Changing a nanobody against a Chryseobacterium TlpA family protein

The target is a TlpA family protein disulfide reductase from Chryseobacterium, possibly just one domain of it.

Target sequence: MGTHFPIENYKNSEGKNFNSNDLKGKISFINFWSTHCEPCLEELPYLNKLKELSGETINFIAITYDSKEKVDQFLTKKPFNFQHITDSGQELKSYFTLLRNPMTFIVDKNGNIQEITGTIEETKFEILQKIVKESF

Starting nanobody, numbered sequentially along the chain: QVKLQQSGGGLVQPGGSLRLSCAASESVSNIIENGWYRQAPGNQRELVATIESLGSTNYADSVKGRFTISRDNAKNTVYLQMNNLEPGDTAVYYCNLQILGPGLRIVEYWGQGTQVTVSS

Modelled complex:
């Protein structure tokens, strides 16, 4: 691909915008989801397993328009072991005009989008599992 | 602007096979998904098959095991191999391409349509 992923449009847990270089040096899986999205919930076990397999070698980031409070409540019931960016309705609207839930972006070490995929099921998990293992 | 040119349709007897082709007018980057849809008279357009950029495929239940979608990136072409055709497969078939366009918007392109007729 080559299109830059605009991580700098989002705020970290301290309320400060990311730097455009914050993804540099690692592959990133950036997942767009919501707490009321059944396909998003169905893919969570696969997403968590991908993170488990990579350890700290890949950035795993989840972005949602849902509030921090809704996400925190959700996380008391379901594991989703990504770095969470919440309250992003305005950023999502201004940057992405149409998003499908869920959507996962695979971003290379230079911060550029390499793959875009929808709901992750067993077949895609096997493909992505190989990508995670070979990113070393 | 990308244009999708379809070919390969026609009249076939039940149990026969056809291969549909859909060629993009230029090399396309940022592909999200290619798809085939069909529309019979009096019906809404329905999904037949999709293939994502990672190669993952999905099929409507009515065509599983009989139809195969594939993509040749070097030729900018997506195919639908249709085997064991039935009269119920009679429809106009449309190819679809979704890409990530400027401003990270999803942009859709549609082919002109190809008639497939399975004689009864």
């Amino acid at each position: 691909m080559g299109t830059h992923f605009p991580i700098e449009n989002y705020k970290n847990s301290e309320g400060k915008n990311f730097n455009s270089n914050d993804l540099k040096g690692k592959i990133s899986f950036i997942n767009f989801w919501s707490t009321h999205c059944e396909p998003c919930l169905e893919e969570l076990p696969y997403l968590n397993k991908l993170k488990e397999l990579s350890g700290e070698t890949i950035n795993f980031i989840a972005i949602t328009y849902d509030s921090k409070e809704k996400v925190d409540q959700f996380l008391t019931k379901k594991p989703f072991n990504f770095q969470h960016i919440t309250d992003s309705g305005q950023e999502l609207k201004s940057y992405f005009t149409l998003l499908r839930n869920p959507m996962t972006f695979i971003v290379d070490k230079n911060g550029n989008i390499q793959e875009i995929t929808g709901t992750i099921e067993e077949t895609k998990f096997e493909i992505l599992q190989k990508i995670v293992k070979e990113s070393f | 602007q990308v244009k999708l040119q379809q070919s390969g349709g026609g009249l076939v007897q039940p149990g026969g096979s056809l291969r549909l082709s859909c060629a993009a007018s230029e090399s396309v980057s940022n592909i999200i998904e290619n798809g085939w849809y069909r529309q019979a008279p009096g019906n809404q357009r329905e999904l037949v098959a999709t293939i994502e950029s990672l190669g993952s495929t999905n099929y409507a239940d009515s065509v599983k095991g009989r139809f195969t979608i594939s993509r040749d990136n070097a030729k900018n072409t997506v195919y639908l191999q249709m085997n064991n055709l039935e009269p119920g497969d009679t429809a106009v078939y449309y190819c679809n391409l979704q890409i990530l366009g400027p401003g990270l918007r999803i942009v859709e392109y549609w082919g002109q349509g190809t008639q497939v007729t399975v004689s009864s």

All structures and binding outcomes here come from computation, not measurement.

Variant 1 is p.Ile31Pro/p.Gly101Ala, in CDR1 and CDR3, where neither original residue keeps a steady target contact. Should the pair be adopted, the target is predicted to be held more tightly, so this becomes the template. The new residues make no steady contact either, but binder Asn30 gains hydrogen bonds to the backbone of target Thr3 and Ile113, while binder Ser53 loses one to target Ile116. Both changes restrict backbone freedom, which may steady the loops.

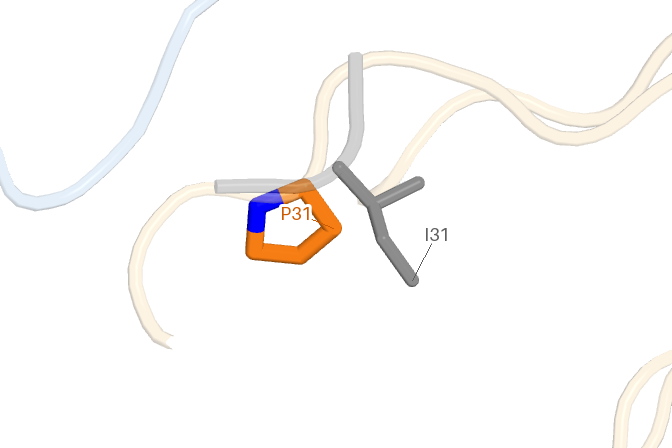
The p.Ile31Pro site has no target residue near enough to draw; close-ups show old side chains in gray, new ones in orange and target residues in blue. The close-ups each come from a single predicted structure, whose polar contacts are dashed; the text goes by what most predictions agree on, which may be fewer bonds.

Variant 2 is p.Gly103Asp/p.Arg105Ile, both in CDR3. Gly103 grazes target Tyr95, and Arg105 has no regular partner. For this pair, predicted binding is about steady, and the template stays. Both new residues only brush that tyrosine, probably too lightly for their chemistry to matter.

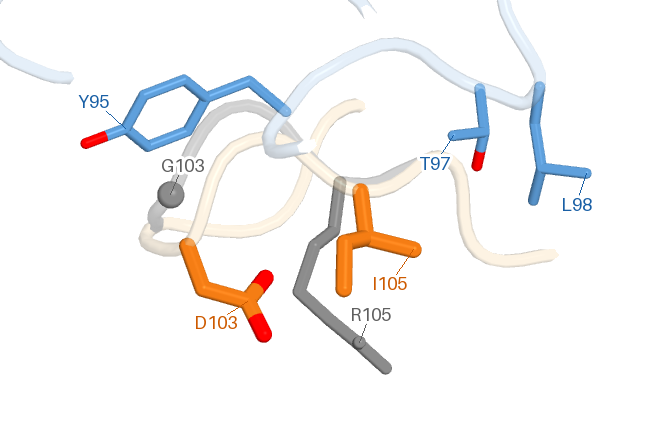
Changes p.Gly103Asp/p.Arg105Ile beside target Tyr95, Thr97 and Leu98.

Variant 3 is p.Gln98Leu/p.Leu100Val, also in CDR3. Gln98 hydrogen-bonds to target Arg100, and Leu100 rests against target Ile116. The way I see it, this is a predicted gain for binding, and both changes join the template. Binder Leu98 gives up the hydrogen bond and just grazes target Leu98, while Val100 contacts target Thr3 as well as Ile116. Binder Ile32 now meets target Leu99, and Ser53 recovers its backbone bond. The shorter valine may let the loops settle closer, though its contribution is not isolated.

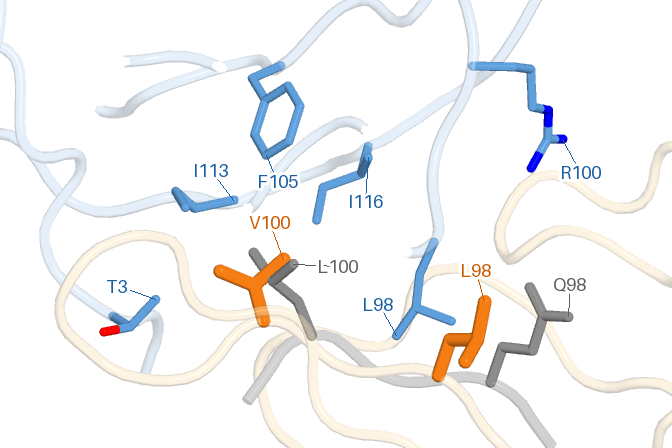
Changes p.Gln98Leu/p.Leu100Val among target Thr3, Leu98, Arg100 and Ile116.

Variant 4 is p.Ser29Tyr/p.Leu104Tyr. CDR1 Ser29 hydrogen-bonds to the backbone of target Met1, and CDR3 Leu104 nestles against target Phe5, Pro6 and Phe105. Should these be adopted, the modelled hold on the target will be much weaker, so they are dropped. Tyr29 loses the hydrogen bond, and Tyr104 trades target Phe105 for Tyr95. A large ring with a polar tip may fit this hydrophobic patch poorly, but either change could be responsible.

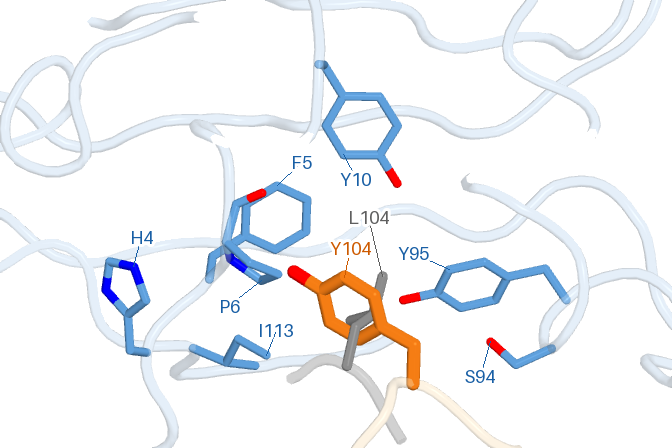
Change p.Leu104Tyr with target Phe5, Pro6 and Tyr95.

Variant 5 is p.Ser29Pro/p.Asn30Ser. Ser29 bonds to the target Met1 backbone, while Asn30 lies against target Gly2, Thr3 and Ile113, bonding to the backbone of the last two. For this pair, computed binding is higher, and it becomes the template. Pro29 only skims the target's N-terminus, but Ser30 hydrogen-bonds to both the backbone and side chain of Thr3. Binder Val100 adds a backbone bond to that threonine, and Leu104 reaches target Phe32. A compact CDR1 may leave Thr3 better placed between the two binder loops.

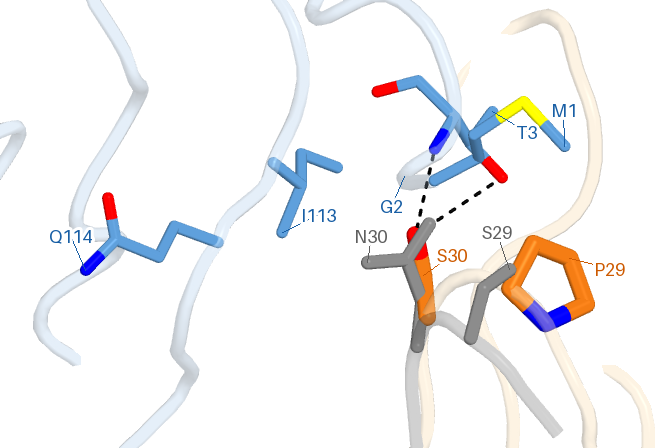
Changes p.Ser29Pro/p.Asn30Ser near target Met1, Gly2, Thr3 and Ile113.

Variant 6 is p.Pro31Ile/p.Ile106Arg. Pro31 has glancing contact with target Ile116, and CDR3 Ile106 sits on target Leu98 and Leu99. I read this as a predicted loss for binding, so the template stands. Ile31 keeps the glancing contact, but target Leu99 loses both binder residue 106 and Ile32. A charged side chain probably suits those leucines poorly, and removing the proline may also cost something.

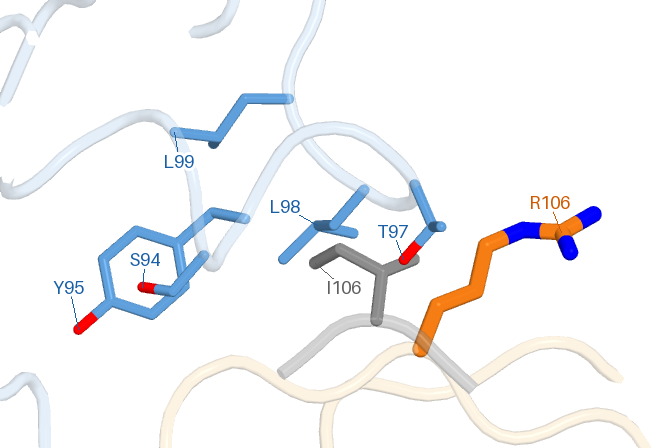
Change p.Ile106Arg beside target Tyr95, Leu98 and Leu99.

Variant 7 is p.Pro31Ala/p.Pro102Val. Pro31 brushes target Ile116, and CDR3 Pro102 presses on target Thr3. Should both be adopted, the target is expected to be held far more weakly, so neither is kept. Ala31 still brushes Ile116, but Val102 hardly reaches Thr3, and binder Ser30 loses its bond to that residue's backbone. Removing two prolines plausibly loosens the loops around it.

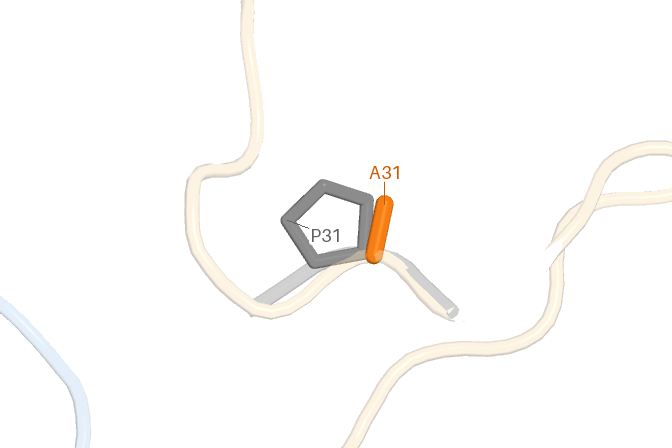
The p.Pro31Ala site, with no target residue within drawing range.

Variant 8 is p.Pro29Tyr/p.Ser30Leu. Pro29 skims the first three target residues, and Ser30 is hydrogen-bonded to target Thr3. For this pair, predicted binding is much lower, and the template is unchanged. Tyr29 bonds to Thr3, and Leu30 lies against target Thr3, Ile113 and Ile116. However, the serine's bonds disappear, as do Val100's backbone bond and Leu104's contact with target Phe32. The added bulk seems to disturb the fit of CDR3.

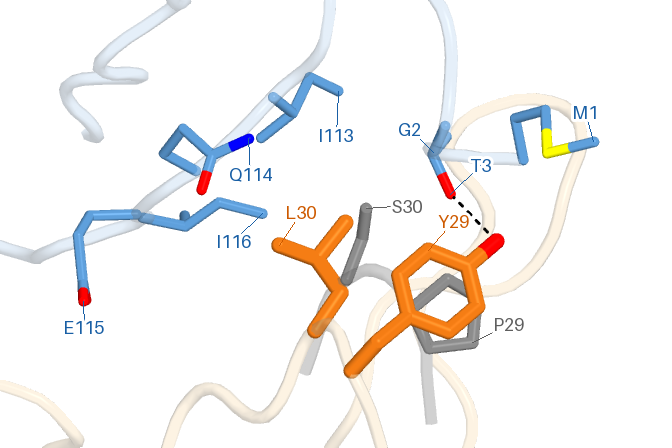
Changes p.Pro29Tyr/p.Ser30Leu with target Gly2, Thr3, Ile113 and Ile116.

Variant 9 is p.Leu54Ile/p.Ser56Tyr, in CDR2. Leu54 covers Glu115 and Thr117 on a target strand, and Ser56 leans on Lys124 in a target helix. As I see it, this is a modelled loss for binding, and it is set aside. Ile54 extends to target Lys124 and Ile127, and Tyr56 to Glu121 and Thr123. Yet binder Glu52 loses its bond to the target Gly118 backbone, and Val100 leaves target Phe105. The new contacts may come at the price of shifting the binder.

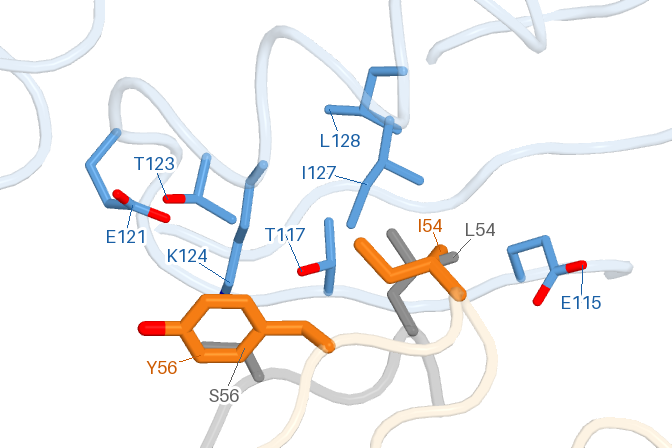
Changes p.Leu54Ile/p.Ser56Tyr among target Glu115, Thr117, Glu121 and Lys124.

Variant 10 is p.Pro31His alone, at the proline that grazes target Ile116. Should it be adopted, the predicted grip will be weaker, so Pro31 stays. Histidine makes the same faint contact, while binder Pro29 gains target Met1 and Glu108 loses target Leu98. This isolated change suggests that the proline helps by shaping CDR1, consistent with variants 1, 6 and 7.

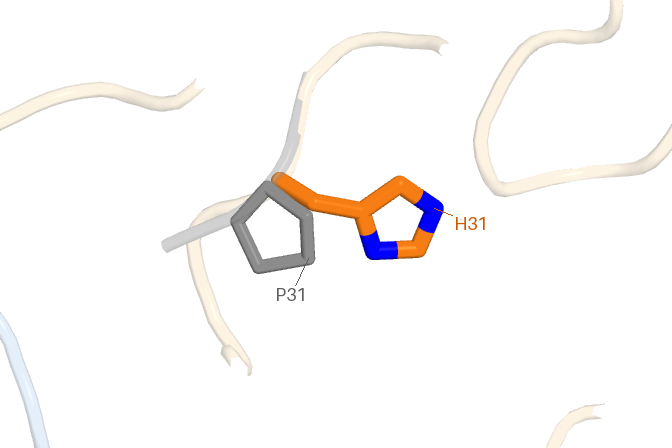
The p.Pro31His site, too far from any target residue for one to be drawn.

Variant 11 is p.Ser30Thr/p.Ser56Arg. Ser30 bonds to target Thr3, and Ser56 rests on target Lys124. For these changes, expected binding is far lower, and both are discarded. Thr30 keeps the side-chain bond but not the backbone one, and Arg56 brings a positive charge close to the lysine. Binder Leu104 also loses target Phe32 and its bond to Ser94. Crowding at 30, repulsion at 56, or both could explain it.

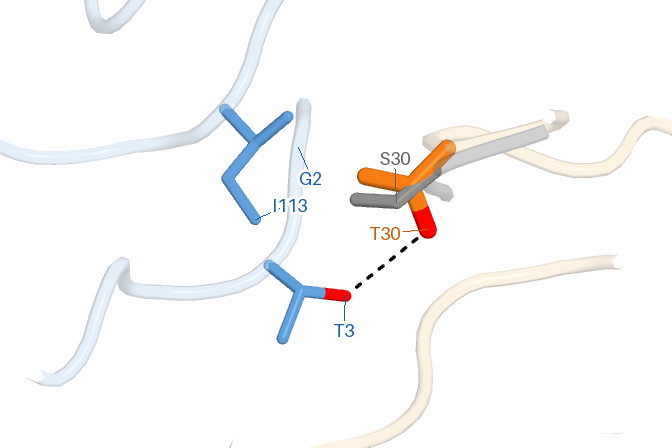
Change p.Ser30Thr beside target Gly2, Thr3 and Ile113.

Variant 12 is p.Pro29Trp, where the proline lightly touches target Met1, Gly2 and Thr3. I take this as a predicted loss for binding, so the template keeps Pro29. Tryptophan makes the same light contacts, which leaves the drop unexplained. It does echo the two variants carrying Tyr29.

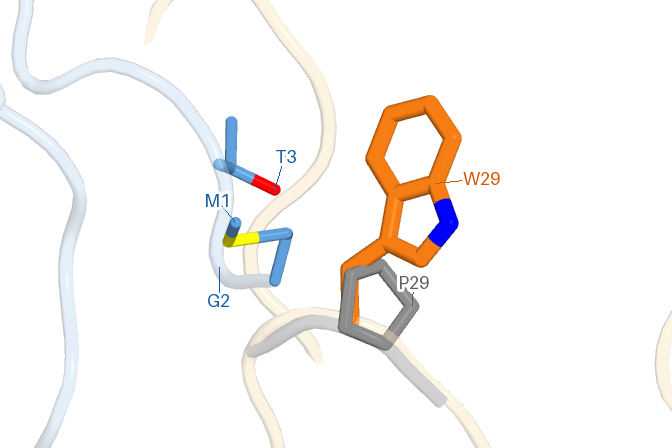
Change p.Pro29Trp near target Met1, Gly2 and Thr3.

Variant 13 is p.Ser56Lys/p.Leu104Ile. Ser56 contacts target Lys124; Leu104 fits against target Phe5, Pro6, Phe32 and Phe105, with a backbone bond to Ser94. Should the pair be adopted, the computed hold will be weaker, so it goes no further. Lys56 still meets Lys124, but binder Glu52 slips from target Thr117 and Gly118. Ile104 exchanges target Phe32 and Ser94 for Glu91 and Leu92. Its earlier branching may fit less well, though the lysine could share the blame.

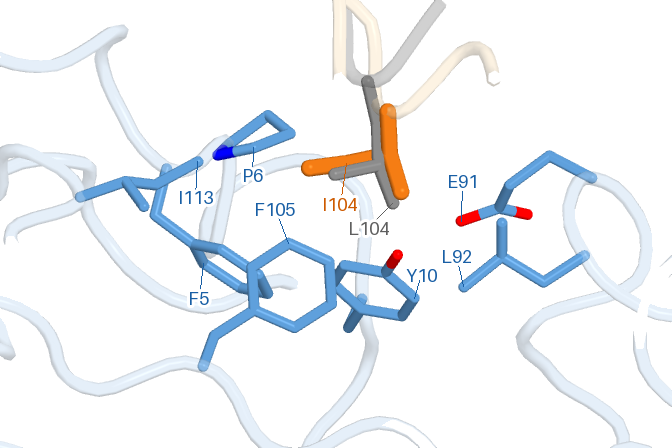
Change p.Leu104Ile among target Phe5, Pro6, Glu91, Leu92 and Phe105.

Variant 14 is p.Val100Gly/p.Arg105His. Val100 contacts target Phe105, Ile113 and Ile116 and bonds through its backbone to Thr3, while Arg105 grazes target Ser94. For this pair, modelled binding is much lower, and the template remains. His105 gains a backbone bond to target Tyr95, but Gly100 scarcely reaches Thr3 and Ile116. Stripping a hydrophobic anchor is the likelier cause, since position 105 tolerated a change in variant 2.

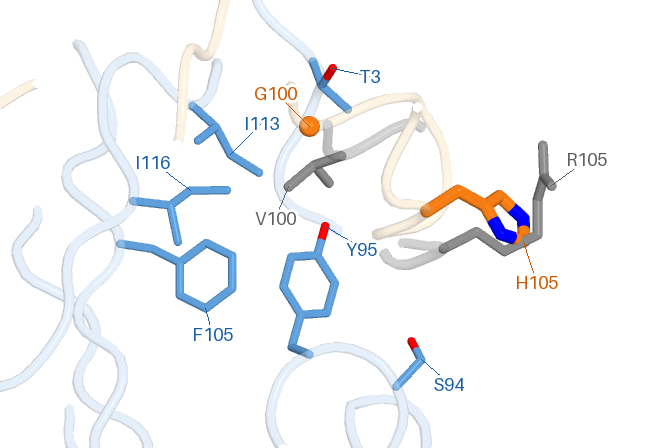
Changes p.Val100Gly/p.Arg105His with target Thr3, Tyr95, Phe105 and Ile116.

Variant 15 is p.Glu33Asn, at a CDR1 residue with no consistent target contact. The way I see it, this is a predicted gain for binding, and it enters the template. Asn33 has no consistent contact either, so the contacts offer no explanation. Removing a negative charge near the interface might help.

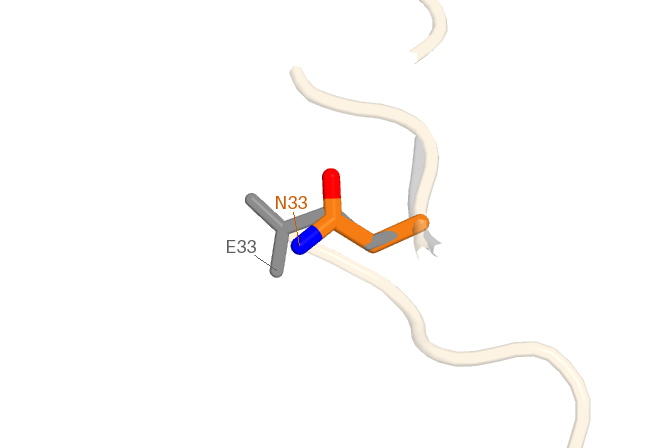
The p.Glu33Asn site, with no target residue close enough to show.

The best design overall is variant 15, carrying p.Ser29Pro/p.Asn30Ser/p.Ile31Pro/p.Glu33Asn/p.Gln98Leu/p.Leu100Val/p.Gly101Ala. It is predicted to bind far better than the starting nanobody, with a confidently modelled interface.

Final sequence: QVKLQQSGGGLVQPGGSLRLSCAASESVPSPINNGWYRQAPGNQRELVATIESLGSTNYADSVKGRFTISRDNAKNTVYLQMNNLEPGDTAVYYCNLLIVAPGLRIVEYWGQGTQVTVSS

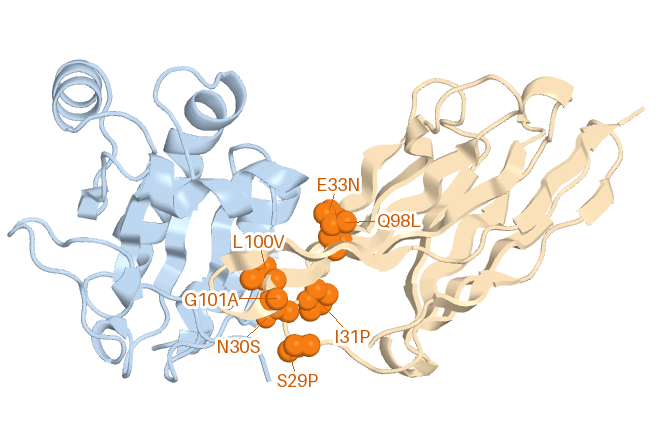
The whole final complex, with the target pale blue, the binder pale orange and side chains that differ from the start as orange spheres.

For this target, the predictions favor medium-sized aliphatic side chains on its hydrophobic surface. Binder Val100 covers target Phe105, Ile113 and Ile116, while Leu104 covers target Phe5, Pro6, Phe32 and Phe105. Binder Ile32 and Ile106 share target Leu99.

They also favor a small hydrogen-bonding serine at binder position 30 to hold target Thr3, with prolines at 29, 31 and 102 and a neutral asparagine at 33. CDR2 does best as it started: Glu52 forms a salt bridge with target Lys124 and bonds to Thr117 and Gly118, Ser53 bonds to Glu115, and Leu54 covers that strand.

On the binder, the predictions argue against aromatics at 29, replacing Pro31, and anything larger than serine at 30. Large or positive residues at 56, glycine at 100, tyrosine or isoleucine at 104, and arginine at 106 also look unfavorable, though each was tried only alongside another change. Extra contacts appear to be a poor trade when they disturb the existing anchors.